# Fitting a nanobody to a mixed hydrophobic and acidic surface

A site that sets leucines beside carboxylates and exposed backbone poses a double problem: a binder must bury nonpolar surface while giving polar groups partners to replace the water they lose. Odorant binding protein 20 from Galerucini presented such a site across its helices and loops. The structures and outcomes described here come from a structural model and are plausible predictions, unchecked by experiment.

Target sequence: MFRELLIFVIFSTVSSNPLMEITDPKVKNLTETLHKVCVSKIGVQEASIEQGKKGIFDRDPKLMEYWTCVWTTSGLMDQKGNIDFELLHSLAPSKVADATTKLVGACHNKVAGEKVLTSLVLKMTQCIATTNSELFIIF

Starting nanobody: EVQLVESGGGLVQPGRSLTLSCAASGSSSINNVDGWYRQAPGKQRELVAAIILGAIAYADSVKGRFTISRDNAKNSIYLQMNSLRPEDTALYYCARKVVFETNEYYWGQGTQVTVSS

Folding the sequences together gives this model.
Amino acid sequence: MFRELLIFVIFSTVSSNPLMEITDPKVKNLTETLHKVCVSKIGVQEASIEQGKKGIFDRDPKLMEYWTCVWTTSGLMDQKGNIDFELLHSLAPSKVADATTKLVGACHNKVAGEKVLTSLVLKMTQCIATTNSELFIIF
Amino acid sequence: EVQLVESGGGLVQPGRSLTLSCAASGSSSINNVDGWYRQAPGKQRELVAAIILGAIAYADSVKGRFTISRDNAKNSIYLQMNSLRPEDTALYYCARKVVFETNEYYWGQGTQVTVSS
């Protein structure tokens, strides 16, 4: 049975996940821009990003840096790991904005004690992926 | 330091248009999150529109009626508001987040928009 998974994309420009069919042109343009900027800045390989989409987050430190770049460059997360939830809600597709905000908020609360930003992002991303197996959030 | 000055508010009839302007200084518009927020009496401030790296988001209540734009050369942010409704009545704030520096927005003082018959 096909399950309709609405993937909140923290604005990666590479939409290789079939469940990430975000058709909103503004969201797609942002994710493509963030992908280009953060790949260029971090030097992460596309293969590592693809493995992250399969749930392999902790084998490549550049992948954690890439996701951190995406969160911070979008303005959604500051250098202390705080999230702009109002902006997050407005950027998410309308149909899933409430669910996305709740999921991200819950996972962010669970990792609020992390003092290293890349570790916070990694653990928050893992929480999102394991809390809703129907949603696979690729950054 | 970032300073933001809004202008263009006023009293208008329903169905009419207004253009809000925001003159920014103290930082460039590159790598910024620029937005317009509004706060109606007795309500929480809400995002109206934002520009992030050239991408634009709108609140559902204004989509199709409002257009945000930015002139990087003038370091200015605009909100074109068409088909105004009484529920658009609010104090409108320009806001800028300089990415990589702080968690908080820099805010202007706000410009009042009142839509009534």
């Amino acid at each position: 049975m096909f399950r309709e998974l609405l993937i909140f994309v923290i604005f990666s420009t590479v939409s290789s996940n079939p469940l990430m069919e975000i058709t909103d042109p503004k969201v797609k343009n942002l994710t493509e821009t963030l992908h280009k900027v953060c790949v260029s800045k971090i030097g992460v390989q596309e293969a590592s990003i693809e493995q992250g989409k399969k749930g392999i987050f902790d084998r490549d430190p550049k992948l954690m840096e890439y996701w951190t770049c995406v969160w911070t460059t979008s303005g959604l997360m500051d250098q202390k790991g705080n999230i702009d939830f109002e902006l997050l809600h407005s950027l998410a597709p309308s149909k899933v904005a409430d669910a996305t905000t709740k999921l991200v908020g819950a996972c962010h609360n669970k990792v609020a004690g992390e003092k290293v930003l890349t570790s916070l992002v990694l653990k928050m991303t893992q929480c999102i992926a394991t809390t809703n197996s129907e949603l696979f959030i690729i950054f | 330091e970032v300073q933001l000055v809004e202008s263009g508010g006023g009293l208008v009839q329903p169905g009419r248009s207004l253009t809000l302007s925001c003159a920014a200084s103290g930082s460039s518009s590159i790598n910024n999150v620029d937005g317009w927020y509004r706060q109606a009496p007795g309500k929480q401030r809400e995002l109206v529109a934002a520009i992030i790296l050239g991408a634009i988001a709108y609140a559902d209540s204004v989509k199709g009626r409002f257009t945000i734009s930015r002139d990087n050369a003038k370091n200015s942010i605009y909100l074109q508001m068409n088909s105004l409704r009484p529920e658009d009545t609010a104090l409108y704030y320009c806001a800028r987040k300089v990415v990589f520096e702080t968690n908080e927005y820099y805010w202007g003082q706000g410009t009042q928009v009142t839509v009534s018959s």

Numbering runs sequentially along each chain rather than by an antibody scheme, and residues are the nanobody's unless assigned to the target. Each variant was made from, and compared with, the template, the best design so far.

## Round 1: Gly54Asp/Ala55Val/Ala57Val

Gly54Asp/Ala55Val/Ala57Val gave a much poorer predicted binder. In the template's CDR2, Ala55 lay against target Leu30 and Ala57 against target Leu91, while Gly54 had no consistent partner. The variant could not be placed reliably, so the added charge and the added bulk both remained suspects.

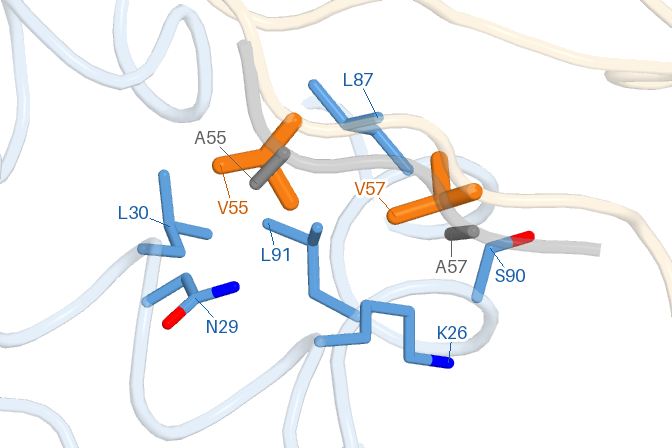
Ala55Val and Ala57Val near target Leu30 and Leu91, with old side chains gray, new ones orange and target residues blue. These views use one predicted model apiece and draw its polar contacts as dashes; the discussion ignores those that don't recur across predictions.

## Round 2: Leu53Phe/Ala55Ser/Thr102Tyr

With Leu53Phe/Ala55Ser/Thr102Tyr, the modelled interaction became far weaker. Leu53 in CDR2 had covered target Leu30, Thr33 and Leu34, whereas Thr102 in CDR3 had made no lasting contact. A rigid ring may have fitted that helix badly, or serine may have been too polar beside target Leu30, but the variant's position was too uncertain to tell.

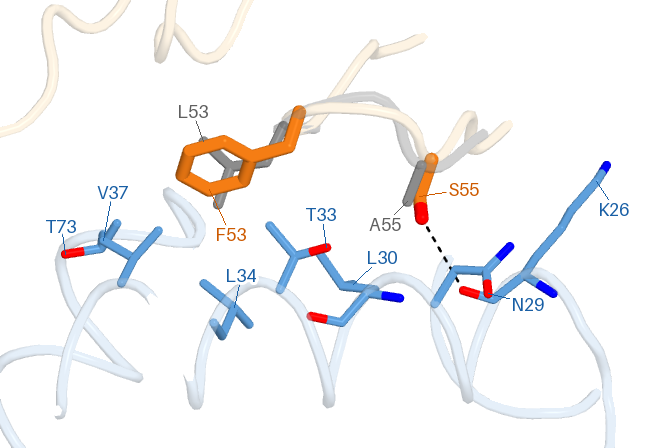
Leu53Phe and Ala55Ser beside target Leu30, Thr33 and Leu34.

## Round 3: Gly54Gln/Asn103Tyr/Tyr105Met

Gly54Gln/Asn103Tyr/Tyr105Met was expected to hurt badly, and it yielded no dependable complex. In CDR3, Asn103 had rested on target Asp78, and Tyr105 had hydrogen-bonded to target Asp84. Methionine has no hydroxyl to offer a carboxylate, a plausible cost, although either accompanying mutation could have contributed.

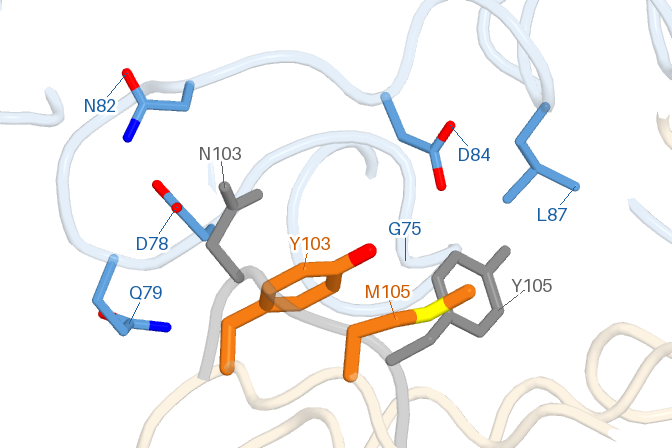
Asn103Tyr and Tyr105Met overlaid on the template's pose, near target Asp78 and Asp84.

## Round 4: Ala50Asp/Ile56Tyr/Tyr105Trp

Ala50Asp/Ile56Tyr/Tyr105Trp greatly weakened the modelled interaction and left its geometry unresolved. In CDR2, Ala50 had grazed target Leu87 and Ile56 had leaned on target Lys26. Aspartate may have put a charge in nonpolar surroundings, and tryptophan may have been unable to reproduce the tyrosine's bond to target Asp84.

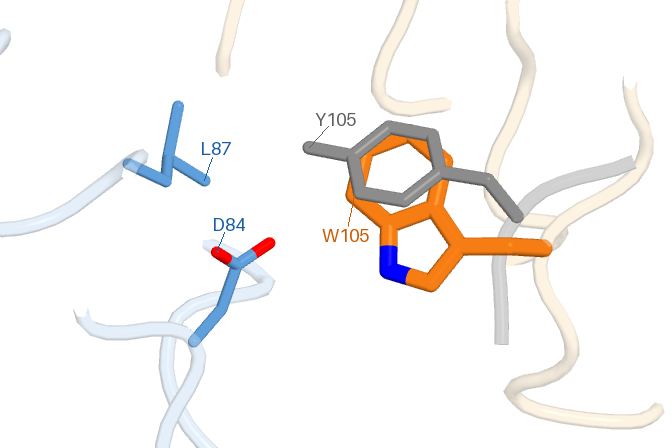
Tyr105Trp superimposed on the template's pose, beside target Asp84 and Leu87.

## Round 5: Ala57Gln

Ala57Gln alone produced a far poorer predicted binder. The alanine methyl had met target Leu91, and with glutamine no convincing arrangement emerged. A long side chain ending in an amide probably suited this hydrophobic spot poorly, since burying an amide is costly unless it finds hydrogen-bond partners.

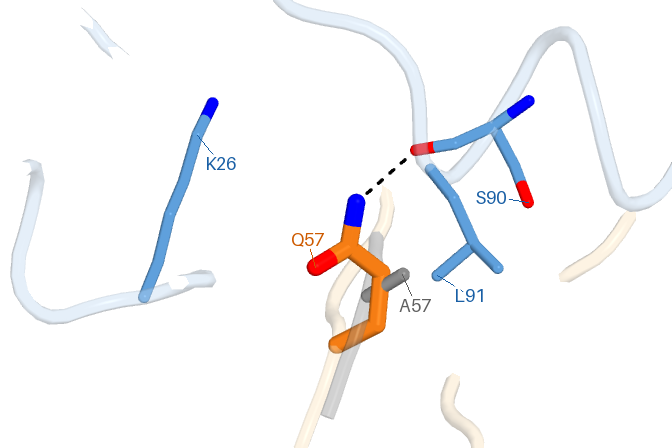
Ala57Gln with target Lys26, Ser90 and Leu91.

## Round 6: Ile56Gln/Ala57Val

Ile56Gln/Ala57Val produced a far better predicted binder, which became the template. Val57 kept the contact with target Leu91 and also reached target Lys26, which Gln56 now only brushed. Elsewhere, framework Arg45 gained a salt bridge to target Glu86 and Phe100 met target Thr72, although Asp60 approached the like charge of target Asp24.

Valine's compact, nonpolar branch probably filled space that alanine had left open, but its effect was not separated from that of Gln56.

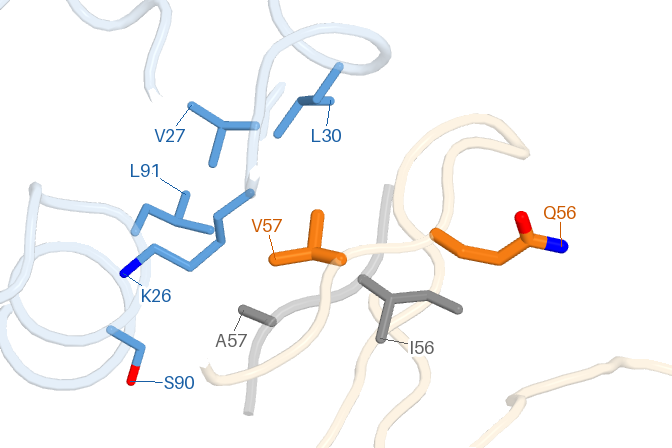
Ile56Gln and Ala57Val near target Lys26, Leu30 and Leu91.

## Round 7: Tyr58Gln/Lys97Asn/Val99His

The modelled interaction weakened sharply with Tyr58Gln/Lys97Asn/Val99His, and no trustworthy placement remained. Lys97 in CDR3 had formed a salt bridge with target Asp84 and a hydrogen bond to the backbone of target Gly75. Val99 had contacted target Thr73 and Gly75, while Tyr58 had only skimmed target Lys26. Short, neutral asparagine cannot form a salt bridge, which may explain part of the loss.

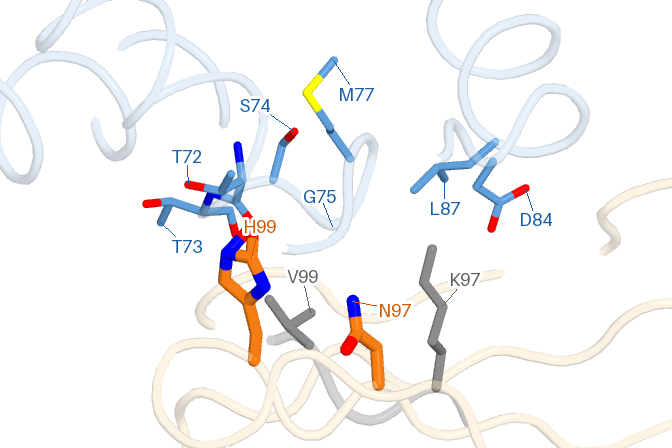
Lys97Asn and Val99His beside target Thr73, Gly75 and Asp84.

## Round 8: Val57Glu/Tyr58Gln

Val57Glu/Tyr58Gln was expected to hurt greatly. Glu57 still lay against target Leu91 but lost target Lys26, despite their opposite charges. Gln58 remained marginal, and Tyr105 stopped packing against target Asp84. Together with Ala57Gln, this suggested that position 57 disfavored long polar side chains, though Tyr58Gln could have shared the blame.

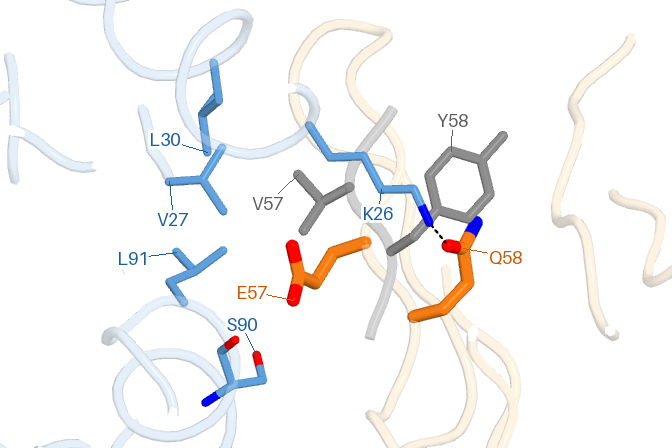
Val57Glu and Tyr58Gln with target Lys26, Ser90 and Leu91.

## Round 9: Phe100Ser

Phe100Ser was expected to help and was carried forward. The CDR3 ring had rested on target Thr72 and Thr73, whereas serine merely grazed target Gln79. However, Glu101 gained a backbone-to-backbone hydrogen bond with target Gln79, and Asn103 switched its hydrogen bond from the backbone of target Asn82 to that of target Met77.

Packing was lost between Val99 and target Thr73, and between Asn103 and target Asp84. Removing the ring apparently let CDR3 settle differently, in an arrangement worth more than the contacts surrendered.

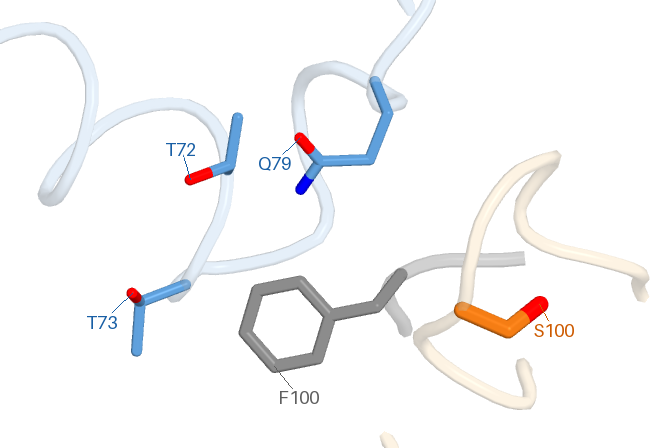
Phe100Ser near target Thr72, Thr73 and Gln79.

## Round 10: Leu53Gly

Leu53Gly left the modelled interaction essentially unchanged, and the template was kept. Leucine had contacted target Thr33, Leu34 and Thr73, while glycine scarcely reached target Thr33 and Val37. Ala55 gained packing against target Thr33, perhaps compensating for the missing side chain.

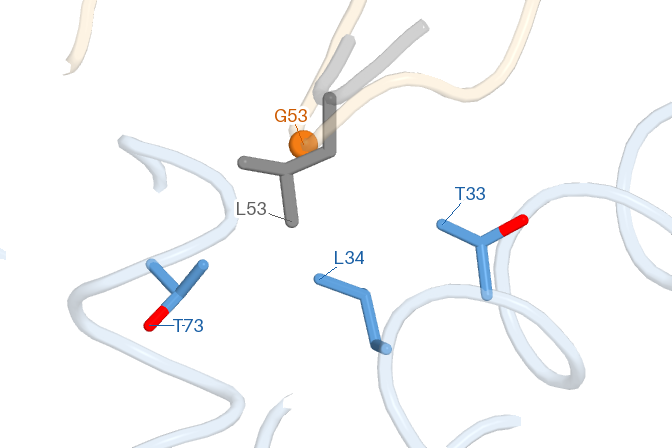
Leu53Gly beside target Thr33, Leu34 and Thr73.

## Round 11: Lys97Gly

Lys97Gly made a much poorer predicted binder, with no well-defined binding mode. It removed the side chain that had packed against target Gly75 and Asp84, bonding to the backbone of one and pairing with the charge of the other. This isolated change supported the inference that Lys97 anchored CDR3.

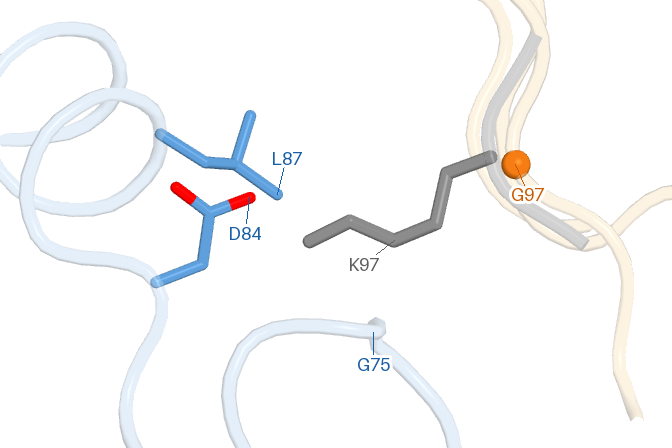
Lys97Gly overlaid on the template's pose, with target Gly75, Asp84 and Leu87.

## Round 12: Ile52Tyr/Asn103Thr

Ile52Tyr/Asn103Thr made the modelled interaction much weaker and its orientation uncertain. Ile52 in CDR2 had nestled among target Leu30, Ser74 and Leu91, where tyrosine may have been too large. The shorter reach of Thr103 might also have cost the hydrogen bond to target Met77.

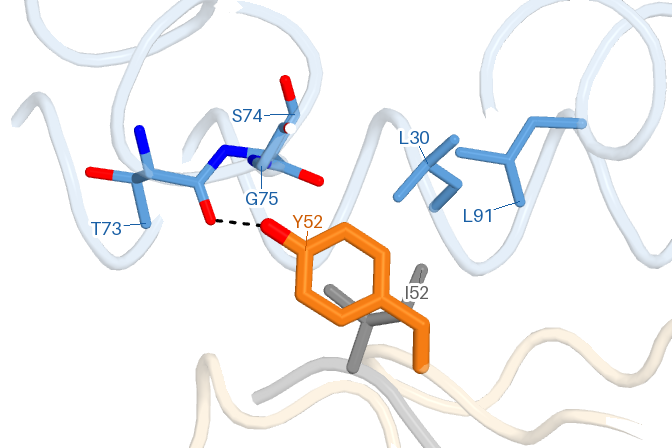
Ile52Tyr among target Leu30, Ser74 and Leu91.

## Round 13: Ile52Pro/Asn103Glu

Ile52Pro/Asn103Glu was expected to hurt severely. Proline could have distorted CDR2 and withdrawn packing from target Leu30 and Leu91, while glutamate could have been repelled by target Asp78. Without a credible complex, neither explanation could be preferred.

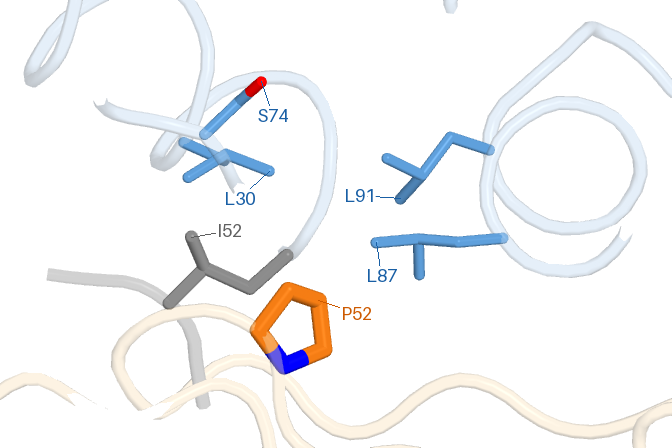
Ile52Pro with target Leu30, Ser74, Leu87 and Leu91.

## Round 14: Val33Ile/Ala55Val/Glu101Gly

Val33Ile/Ala55Val/Glu101Gly strengthened the modelled interaction, and all three mutations entered the template. Val55 retained target Asn29 and Leu30 and added target Thr33. Ile33 in CDR1 stayed peripheral, newly brushing target Leu87. Gly101 gave up packing against target Gln79 but kept the backbone hydrogen bond, and Ile52 lost its contact with target Ser74.

Fuller coverage of the helix may have helped, though no mutation was tested alone. With both valines from round 1 now accommodated, Gly54Asp became the likeliest cause of that earlier loss, albeit in a different background.

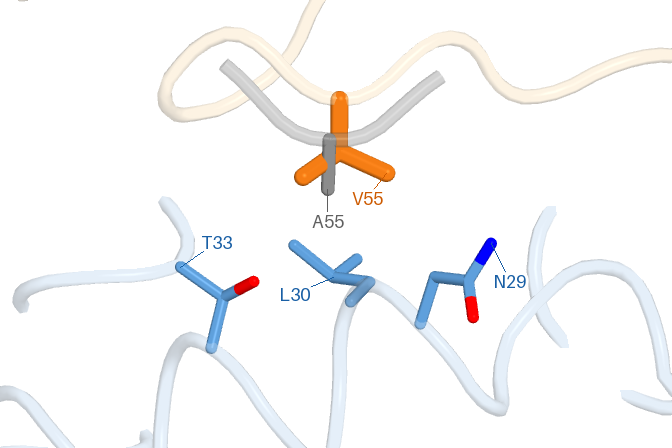
Ala55Val beside target Asn29, Leu30 and Thr33.

## Round 15: Ser100Thr/Gly101Lys/Asn103Val

Ser100Thr/Gly101Lys/Asn103Val was a far poorer predicted binder. Position 100 had no stable partner before or after, and Val103 met target Asp78 as asparagine had. Lys101, however, lost the backbone hydrogen bond to target Gln79. Since both glutamate and glycine had supported that bond, size at position 101 was an incomplete explanation; the two new β-branched residues may also have reshaped the loop.

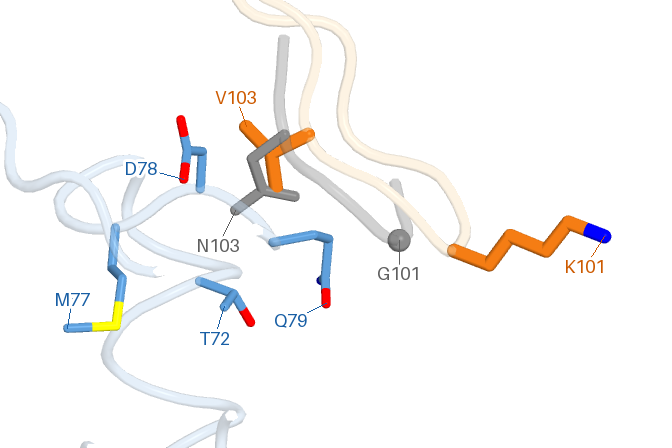
Gly101Lys and Asn103Val near target Asp78 and Gln79, with the template overlaid on the variant's pose.

## The design carrying Val33Ile/Ala55Val/Ile56Gln/Ala57Val/Phe100Ser/Glu101Gly

The best design combined the mutations of rounds 6, 9 and 14. It was a far better predicted binder than the starting nanobody, and its interface was modelled with confidence.

Final sequence: EVQLVESGGGLVQPGRSLTLSCAASGSSSINNIDGWYRQAPGKQRELVAAIILGVQVYADSVKGRFTISRDNAKNSIYLQMNSLRPEDTALYYCARKVVSGTNEYYWGQGTQVTVSS

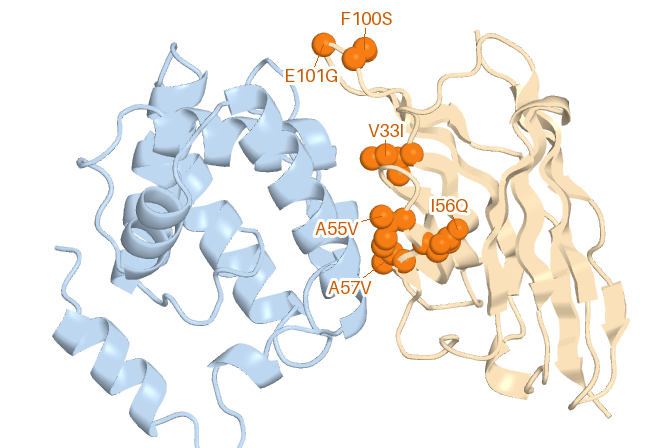
The final complex, with the target pale blue, the nanobody pale orange and side chains that differ from the start as orange spheres.

Against the target's helices, the predictions favored aliphatic side chains of moderate size: Ile52 on target Leu30 and Leu91, Val55 on target Asn29, Leu30 and Thr33, and Val57 on target Lys26. Leu53 appeared dispensable. At the acidic patch, they favored Lys97 linking target Gly75 and Asp84, supported by Tyr105 on that aspartate and Arg45 on target Glu86. Along the target loop, they preferred serine to phenylalanine at position 100, with a backbone bond from position 101 to target Gln79.

The clearest predicted liabilities were removing Lys97 and placing a long polar side chain at position 57. Replacements of Ile52, Gly54, Asn103 and Tyr105 also fared poorly, but only combinations were tested, so the case for preserving each was less certain.